# Redesigning an antibody against a DUF493 protein

The target is a DUF493 domain-containing protein from Cyclobacteriaceae: MMKKEFNKAAFKEKLDEQTSFPALYMFKFIVPSGKEDEVRGLLPKHEVVFKESAKGTYVSATIKAMMRDSQSIIEVYERASKIEGIISL

The starting antibody Fv, numbered sequentially along its heavy (H:) and light (L:) chains: VH: QVQLQQSGPRLVRPSQTLSLTCAISGDSNPNYVYFKSWIRQSPSRGLEWLGRTVVALLRNDDYAVSVKSRITVNPDTSRNQFTLQLNSVTPEDTALYYCARSGLSTTTLETSPMYWGQGTLVTVSS VL: QSALTQPASVSGSPGQSITISCTGTSSVLGGKNLVSWYQQHPDKAPKVLLYEDDKRASGVSSRFSGSKSGNTASLTISGLQAEDQADYHCSSLVNGRFIVFGGGTKLTVL

Modelled complex:
């Protein structure tokens, strides 16, 4: 069954209203354990801080990156959405 | 306390769509991310997890393979509700249907059903 | 035909301890997959007893305990009481995404 599609236009509008670019943006994700390399691939030149859940079922991931514009942020979320089980915070 | 109240029809004809609603009340922590799921129970199959939705920045859904082609679980966060939609039902979909919600999960993201609705017996027959 | 196997029934006398097993493959019960246990009285919804293998849900008696070793999870009920007579279901959270239930065990307190 298909996921509800990401509403890029509405999200982009909010980013443009709230942010003066270029800006430091914090991506936060939660993924099933074993997906860490896929998360690293989202922004390959940036450090990802991982924390495991208490039982190791999930891994939280934080990436801080200087982002050029709202479109570049949306493109990260689009690539992230292909990672199975990902939750974008 | 968190309470889940189910509603929806008890009789559905073959080939039609089964739709059920789950309303959540008593939630003191509305800013947390919760998993909202549907489970059904029948004598022949026991408890069967059907799927769940979770909404944070984006929506994410997972469904059991057995129903994946026919199921949608839709969130309605403004009403603190979520629905089951199961298309193209057959008599084999006759079961007691439960909605459920995960517990408070800020660090471990526990997704297992912790709070259950009262159950709705749905019969699929001509 | 469940991916998690439980005995169909178990019995015990008041005051005794019993253990209900839940067995599956390594892909279903191994490693990081999390086990929960549910109690279900007739005509009632399931009620969570244990989650994350061995954590008791709020308000659940310490007579209920859980463990997992290898591909087997166990629910132990000590000091059996008549009110413990019910169906018991195990479940596994597989790969942090999917939930699989066992076939259930009917506990009779004699």
């Amino acid at each position: 069954m298909m996921k509800k599609e990401f509403n890029k236009a509405a999200f982009k509008e909010k980013l443009d209203e709230q942010t003066s670019f270029p800006a430091l943006y914090m991506f936060k994700f939660i993924v099933p354990s074993g997906k860490e390399d896929e998360v690293r691939g989202l922004l390959p030149k940036h450090e990802v801080v991982f924390k495991e859940s208490a039982k190791g079922t999930y891994v939280s991931a934080t990436i801080k990156a200087m982002m050029r514009d709202s479109q570049s942020i949306i493109e990260v979320y689009e690539r992230a959405s292909k990672i199975e089980g990902i939750i974008s915070l | 306390q968190v309470q889940l109240q189910q509603s929806g029809p008890r009789l559905v004809r073959p080939s039609q769509t089964l739709s059920l609603t789950c309303a959540i009340s008593g939630d003191s922590n509305p800013n947390y991310v919760y998993f909202k799921s549907w489970i059904r129970q029948s004598p022949s199959r026991g408890l069967e997890w059907l799927g769940r939705t979770v909404v944070a920045l984006l929506r994410n859904d997972d469904y059991a393979v057995s129903v994946k082609s026919r199921i949608t679980v839709n969130p309605d966060t403004s009403r603190n509700q979520f629905t089951l939609q199961l298309n193209s039902v057959t008599p084999e979909d006759t079961a007691l249907y439960y909605c459920a919600r995960s517990g408070l999960s800020t660090t471990t993201l526990e997704t297992s059903p912790m709070y259950w609705g009262q159950g709705t017996l749905v019969t699929v027959s001509s | 035909q469940s991916a998690l196997t439980q005995p169909a029934s178990v019995s015990g006398s008041p005051g005794q301890s019993i253990t209900i097993s839940c067995t599956g493959t390594s892909s279903v019960l191994g490693g990081k997959n999390l086990v929960s246990w549910y109690q279900q009285h007739p005509d009632k919804a399931p009620k969570v007893l244990l989650y994350e293998d061995d954590k008791r849900a709020s308000g659940v008696s310490s007579r209920f305990s859980g463990s997992k070793s290898g591909n087997t999870a166990s629910l132990t009920i000590s000091g059996l009481q008549a009110e413990d007579q019910a169906d018991y279901h195990c479940s596994s959270l597989v790969n942090g995404r999917f939930i699989v239930f066992g076939g259930g065990t009917k506990l009779t307190v004699l």

All structures and shifts in binding described here are computed predictions, not laboratory measurements.

## Round 1: H:arginine 59 to proline, L:lysine 32 to asparagine

Problem: What happens when proline and asparagine replace positive residues in CDR-H2 and CDR-L1?

Solution: The pair is predicted to bind worse than the starting design, our reference until something beats it. Originally, H:Arg59 rests against target Lys4, while L:Lys32 lies against target Gly56 and hydrogen-bonds to Ser33 and, through its backbone, Thr57. The variant cannot be placed reliably, so its contacts are unknown.

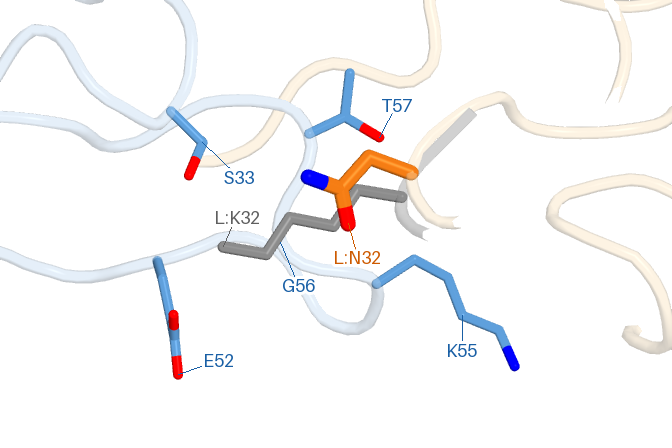
L:lysine 32 to asparagine near target Ser33, Gly56 and Thr57, with the old side chain gray, the new one orange and the target blue. Dashes in these pictures mark polar contacts in a single prediction; the text goes by what most predictions agree on, which may be fewer bonds.

## Round 2: H:valine 33 to asparagine, L:aspartate 54 to glutamate, L:glycine 96 to threonine

Problem: How do these three polar replacements fare together?

Solution: The modelled interaction gets weaker. In the reference, H:Val33 meets target Leu89, L:Asp54 grazes target Lys55, and the L:Gly96 backbone hydrogen-bonds to target Tyr58. Asparagine may suit a leucine neighbour poorly, and threonine may crowd the glycine site, but there is no dependable structure to check.

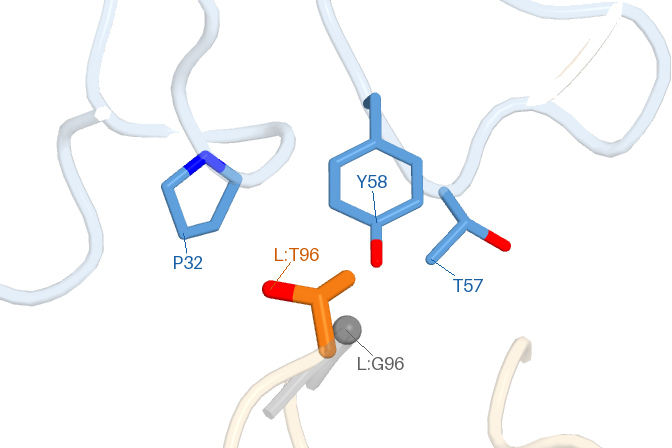
L:glycine 96 to threonine beside target Pro32, Thr57 and Tyr58.

## Round 3: L:lysine 32 to glycine

Problem: What does removing this CDR-L1 side chain do?

Solution: Glycine makes a poorer predicted binder. It cannot reproduce lysine's side-chain hydrogen bond to target Ser33, and it may loosen the loop. Both explanations are tentative, since the variant's position on the target is uncertain.

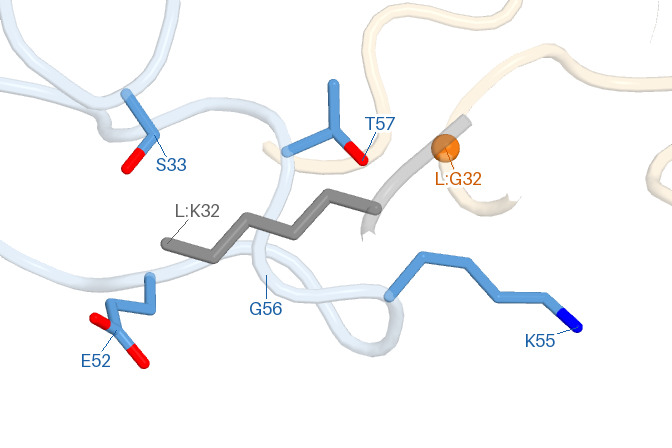
L:lysine 32 to glycine near target Ser33, Gly56 and Thr57.

## Round 4: H:arginine 59 to tyrosine, H:leucine 109 to methionine, L:arginine 97 to lysine

Problem: What comes of one aromatic replacement and two conservative ones?

Solution: The combination is computed to be unfavorable. It disturbs H:Arg59 beside target Lys4, H:Leu109 against target Ile30 and Tyr58, and L:Arg97, which lies along target Pro32 and Gly85 and forms a salt bridge with Glu84. Methionine and lysine preserve general chemistry but alter shape. With no trustworthy model of the complex, the cause stays open.

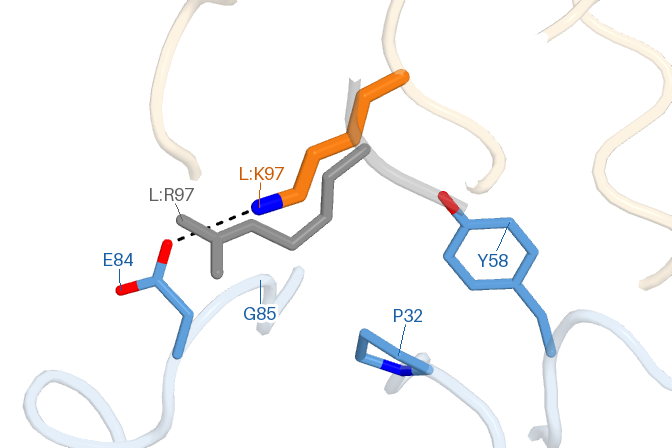
L:arginine 97 to lysine among target Pro32, Tyr58, Glu84 and Gly85.

## Round 5: H:phenylalanine 35 to asparagine, L:leucine 34 to methionine, L:glutamate 52 to aspartate

Problem: How does the design respond when an aromatic ring goes and two light-chain residues change length?

Solution: Predicted binding is about the same, and the reference stays. H:Asn35 gives up phenylalanine's contact with target Ile87. Meanwhile, L:Met34 reaches target Thr57 as well as Lys55, L:Asp52 still only brushes that lysine, and H:Ala56 settles against target Leu89. The gains may offset the loss.

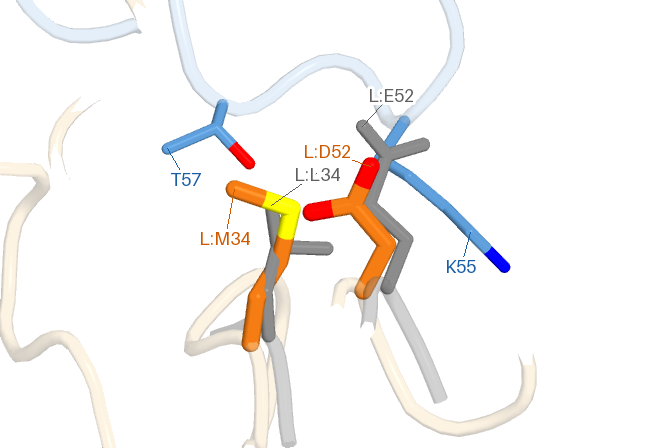
L:leucine 34 to methionine and L:glutamate 52 to aspartate near target Lys55 and Thr57.

## Round 6: H:threonine 106 to isoleucine

Problem: Does a more hydrophobic side chain matter here in CDR-H3?

Solution: The modelled interaction gets stronger, and this design becomes the reference. Threonine has no consistent partner, whereas H:Ile106 nestles against Ile87 on a target strand. Isoleucine keeps the branched shape but trades a hydroxyl for hydrocarbon, plausibly burying more nonpolar surface.

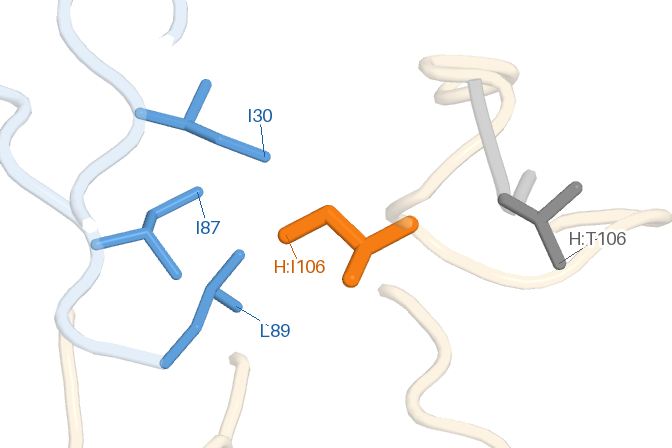
H:threonine 106 to isoleucine near target Ile30, Ile87 and Leu89, with the old binder overlaid on the new pose.

## Round 7: L:lysine 32 to asparagine

Problem: What does this asparagine do as the only change?

Solution: It is predicted to bind far worse. L:Asn32 keeps the backbone bond to target Thr57 but exchanges the hydrogen bond to Ser33 for one to the Gly56 backbone. Elsewhere, H:Ile106 gains target Ile30 and H:Leu57 loses its packing against target Ser88. In this background, the shorter side chain may shift how the whole antibody sits.

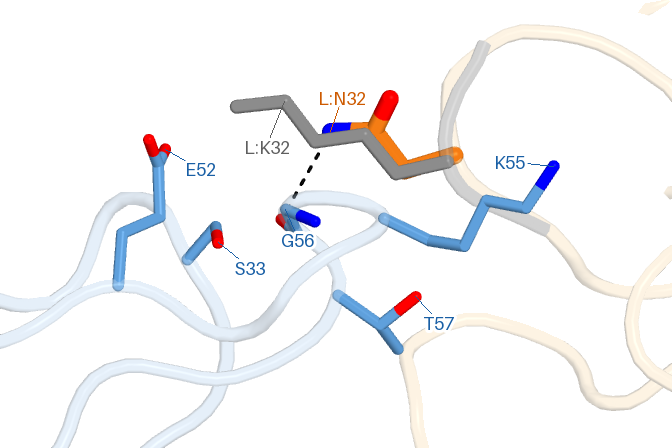
L:lysine 32 to asparagine beside target Ser33, Gly56 and Thr57.

## Round 8: H:asparagine 60 to threonine, H:threonine 107 to glutamate, L:asparagine 95 to tyrosine

Problem: What follows from changing CDR-H2, CDR-H3 and CDR-L3 at once?

Solution: The result is a better predicted binder, and all three changes enter the reference. H:Thr60 retains the hydrogen bond to the target's Ile86 backbone and adds contact with Gly85. H:Glu107 finds no regular partner, and L:Tyr95, like asparagine, only skims target Pro32. Nearby, L:Leu93 now meets target Tyr58. Closer packing may explain the gain, but no single change can claim it.

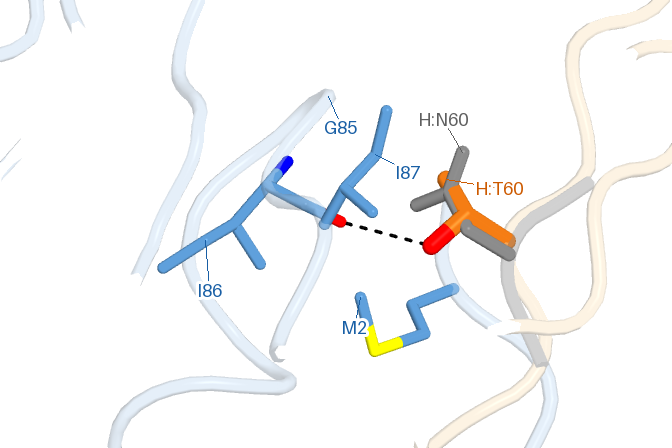
H:asparagine 60 to threonine beside target Gly85, Ile86 and Ile87.

## Round 9: L:lysine 32 to asparagine, L:tyrosine 95 to asparagine

Problem: How does asparagine perform at both light-chain sites?

Solution: The modelled interaction weakens. L:Asn32 again bonds to the target's Gly56 backbone in place of Ser33. L:Asn95 remains at the fringe of target Pro32, while L:Leu93 loses target Tyr58. That hints at an indirect role for L:Tyr95 in positioning its loop.

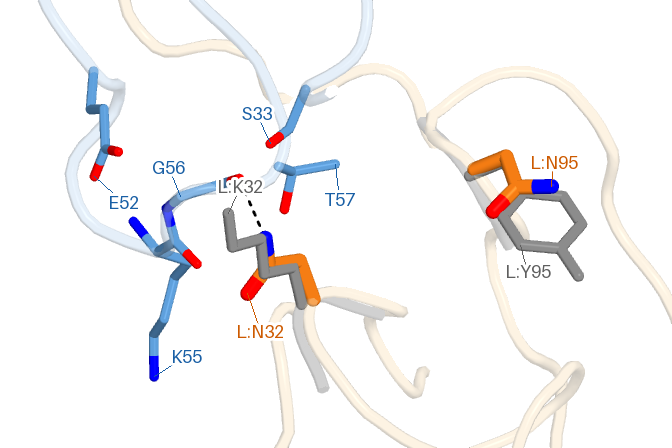
L:lysine 32 and L:tyrosine 95, each to asparagine, with target Ser33, Gly56 and Thr57.

## Round 10: H:threonine 60 to asparagine, L:leucine 29 to isoleucine, L:lysine 32 to asparagine

Problem: What if the original H:Asn60 returns alongside two CDR-L1 changes?

Solution: This set is computed to be strongly unfavorable. H:Asn60 leans on target Ile87, without threonine's Gly85 contact or Ile86 hydrogen bond. L:Asn32 again lacks the link to target Ser33, and neither L:Leu29 nor L:Ile29 engages the target consistently. Losses on both chains may add up.

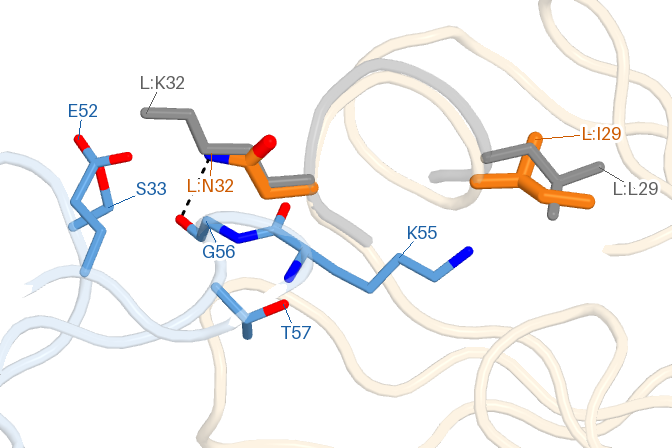
L:lysine 32 to asparagine and L:leucine 29 to isoleucine, with target Ser33, Gly56 and Thr57.

## Round 11: L:glycine 96 to methionine

Problem: What does a long side chain do at this CDR-L3 glycine?

Solution: It yields a far poorer predicted binder. L:Met96 touches target Ile30, Pro32 and Tyr58, but glycine's backbone bond to Tyr58 disappears. That tyrosine also loses its hydrogen bond with H:Thr111 and its contact with L:Leu93, and H:Thr60 no longer bonds to target Ile86. The added bulk probably displaces interactions worth more than the new packing.

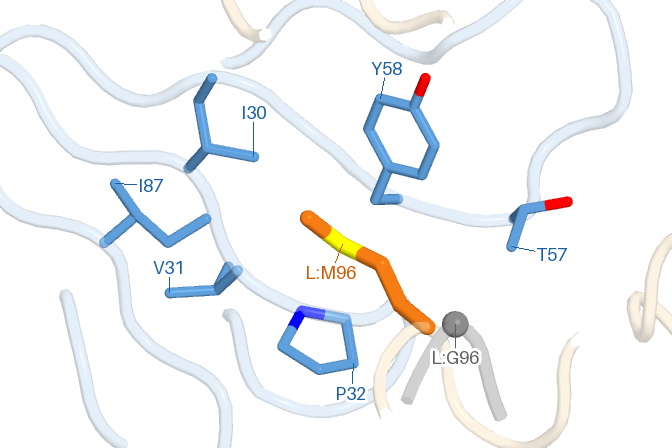
L:glycine 96 to methionine among target Ile30, Pro32 and Tyr58.

## Round 12: L:lysine 32 to glycine, L:leucine 93 to tyrosine, L:glycine 96 to asparagine

Problem: What happens with less bulk in CDR-L1 and more in CDR-L3?

Solution: Predicted binding is much worse, and no reliable arrangement emerges. The lysine that bonds to target Ser33 is gone, and L:Leu93 and L:Gly96, both partners of target Tyr58, give way to larger residues. Crowding around Tyr58 is a reasonable guess.

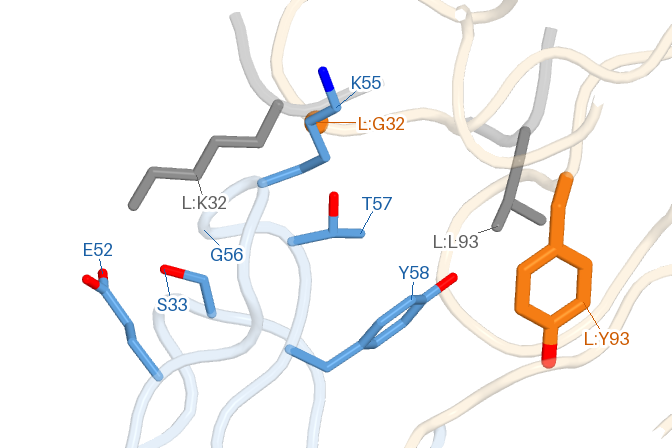
L:lysine 32 to glycine and L:leucine 93 to tyrosine near target Ser33, Thr57 and Tyr58.

## Round 13: H:threonine 60 to valine

Problem: Does swapping a hydroxyl for a methyl group matter here?

Solution: The modelled interaction is essentially unchanged, so threonine stays. H:Val60 loses the target Gly85 contact and Ile86 backbone bond, and only grazes Ile86 and Ile87. That hydrogen bond seems to contribute little overall, perhaps because water competes for it.

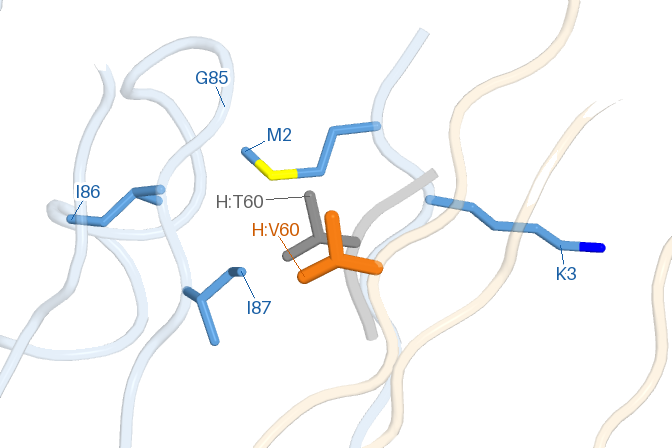
H:threonine 60 to valine near target Gly85, Ile86 and Ile87.

## Round 14: L:aspartate 54 to isoleucine, L:tyrosine 95 to arginine

Problem: How does a more positive light chain fare?

Solution: It is predicted to bind worse. L:Ile54 loses aspartate's faint contact with target Lys55, and L:Arg95 is as marginal to target Pro32 as tyrosine. These contacts explain little, though removing a negative charge near a lysine could play a part.

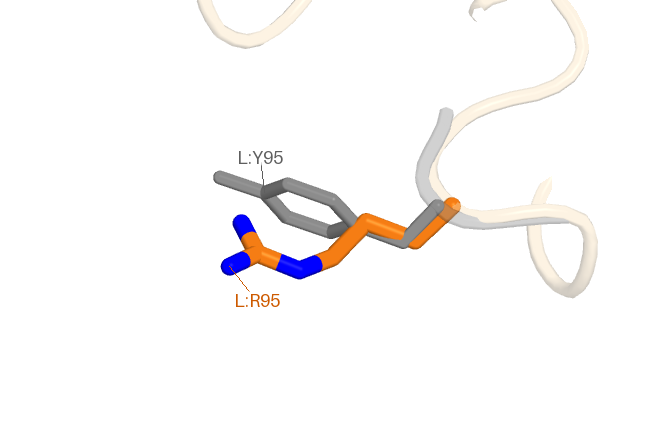
L:tyrosine 95 to arginine, with no target residue close enough to draw.

## Round 15: H:proline 113 to alanine, L:lysine 32 to asparagine

Problem: What happens when L:Asn32 is paired with replacing a CDR-H3 proline?

Solution: The modelled interaction gets far stronger, and both changes join the reference. L:Asn32 makes its familiar bonds to target Gly56 and Thr57, while H:Ala113, like proline, has no lasting target contact.

The other differences lie elsewhere. H:Leu104 gains target Ile30 and H:Val33 gains target Ile87, while H:Ile106 leaves Ile87 and H:Thr111 leaves target Tyr58. Framework H:Asp62 also approaches target Glu84, a potentially repulsive pairing. Removing proline's constraint may let CDR-H3 reseat, but alanine is never tested alone, so the gain belongs to the pair.

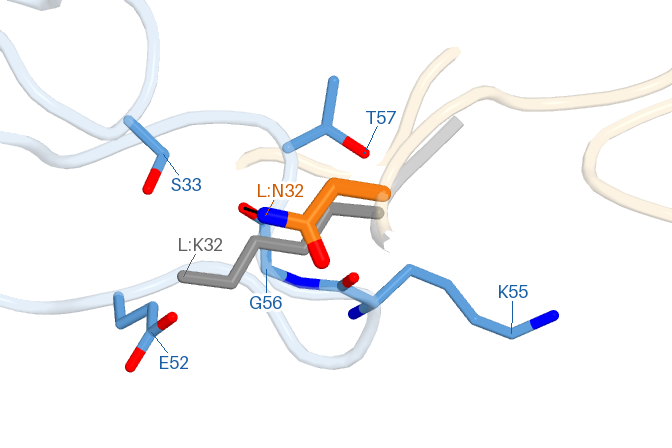
L:lysine 32 to asparagine with target Ser33, Lys55, Gly56 and Thr57.

## Round 16: H:threonine 60 to asparagine

Problem: What does restoring this asparagine do by itself?

Solution: The change is computed to be roughly neutral and is not kept. H:Asn60 preserves the target Gly85 contact and Ile86 backbone bond, and also rests against Ile86. Either small polar residue appears to fit.

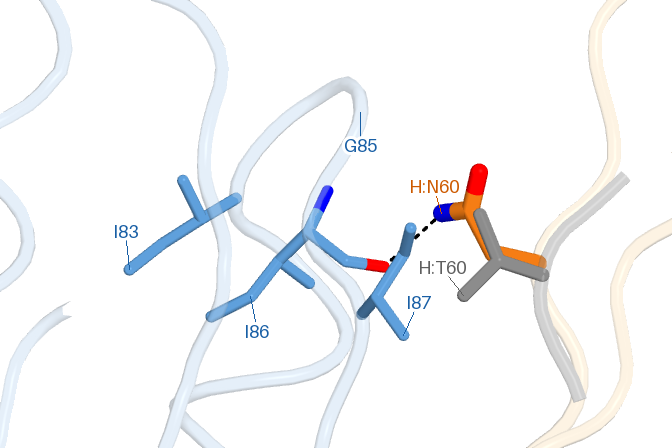
H:threonine 60 to asparagine beside target Gly85, Ile86 and Ile87.

## Round 17: H:alanine 56 to tyrosine

Problem: What does a large aromatic residue do at this CDR-H2 site?

Solution: Predicted binding holds about level, and the reference keeps alanine. H:Ala56 lightly brushes target Ile87, Ser88 and Leu89, whereas tyrosine presses against Leu89. The extra contact may merely repay the cost of accommodating the ring.

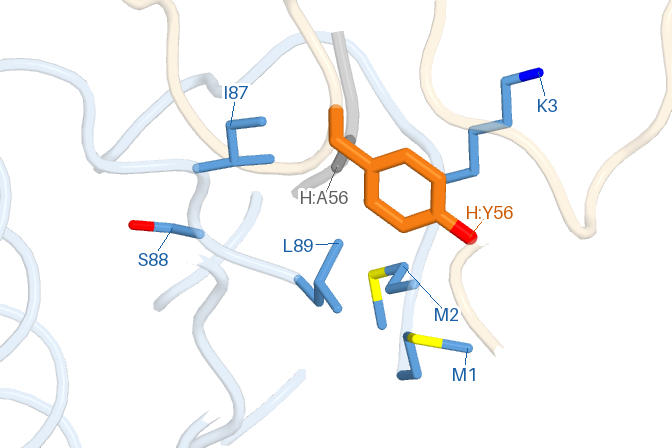
H:alanine 56 to tyrosine near target Ile87, Ser88 and Leu89.

## The final design

The best design overall comes from round 15: VH: QVQLQQSGPRLVRPSQTLSLTCAISGDSNPNYVYFKSWIRQSPSRGLEWLGRTVVALLRTDDYAVSVKSRITVNPDTSRNQFTLQLNSVTPEDTALYYCARSGLSIETLETSAMYWGQGTLVTVSS VL: QSALTQPASVSGSPGQSITISCTGTSSVLGGNNLVSWYQQHPDKAPKVLLYEDDKRASGVSSRFSGSKSGNTASLTISGLQAEDQADYHCSSLVYGRFIVFGGGTKLTVL

It carries H:Thr60, H:Ile106, H:Glu107, H:Ala113, L:Asn32 and L:Tyr95. It is predicted to bind far better than the start, with a confidently modelled interface.

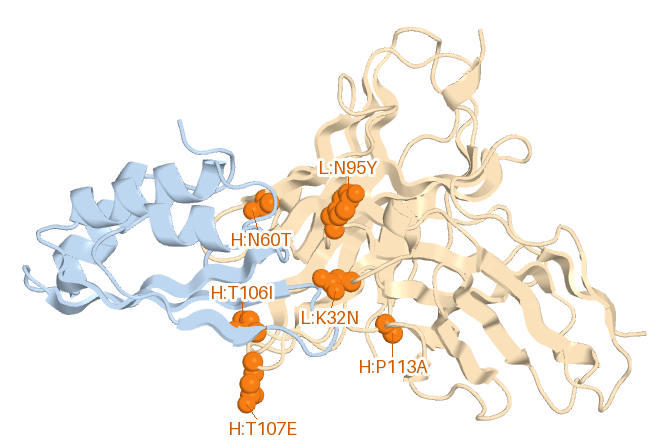
The final complex, with the target pale blue, the binder pale orange and side chains that differ from the start as orange spheres.

## What this target wants from a binder

The predictions favor hydrophobic cover for the target's strands. In the final model, H:Val33, H:Phe35 and H:Val54 surround target Ile87, H:Ile106 meets target Leu89, and H:Leu104 and H:Leu109 cover target Ile30 and Tyr58. H:Leu57 and H:Leu58 reach the target's aromatic Phe6, Phe11 and Tyr77. Of these binder residues, only H:Ile106 is tested alone.

Polar contacts frame that surface. The backbones of H:Leu57, L:Asn32 and L:Gly96 bond to target Ser88, Thr57 and Tyr58, respectively. Salt bridges join L:Arg97 to target Glu84 and L:Asp53 to target Lys55.

The predictions also favor keeping L:Gly96, since every variant with a larger residue there fares worse. They disfavor trimming L:Lys32 to glycine, and support asparagine there only alongside H:Ala113. H:Thr60 tolerates valine or asparagine, and H:Ala56 tolerates tyrosine, without predicted gain. Overall, the models favor nonpolar side chains on the heavy-chain loops facing the strands, with no added CDR-L3 bulk against target Tyr58.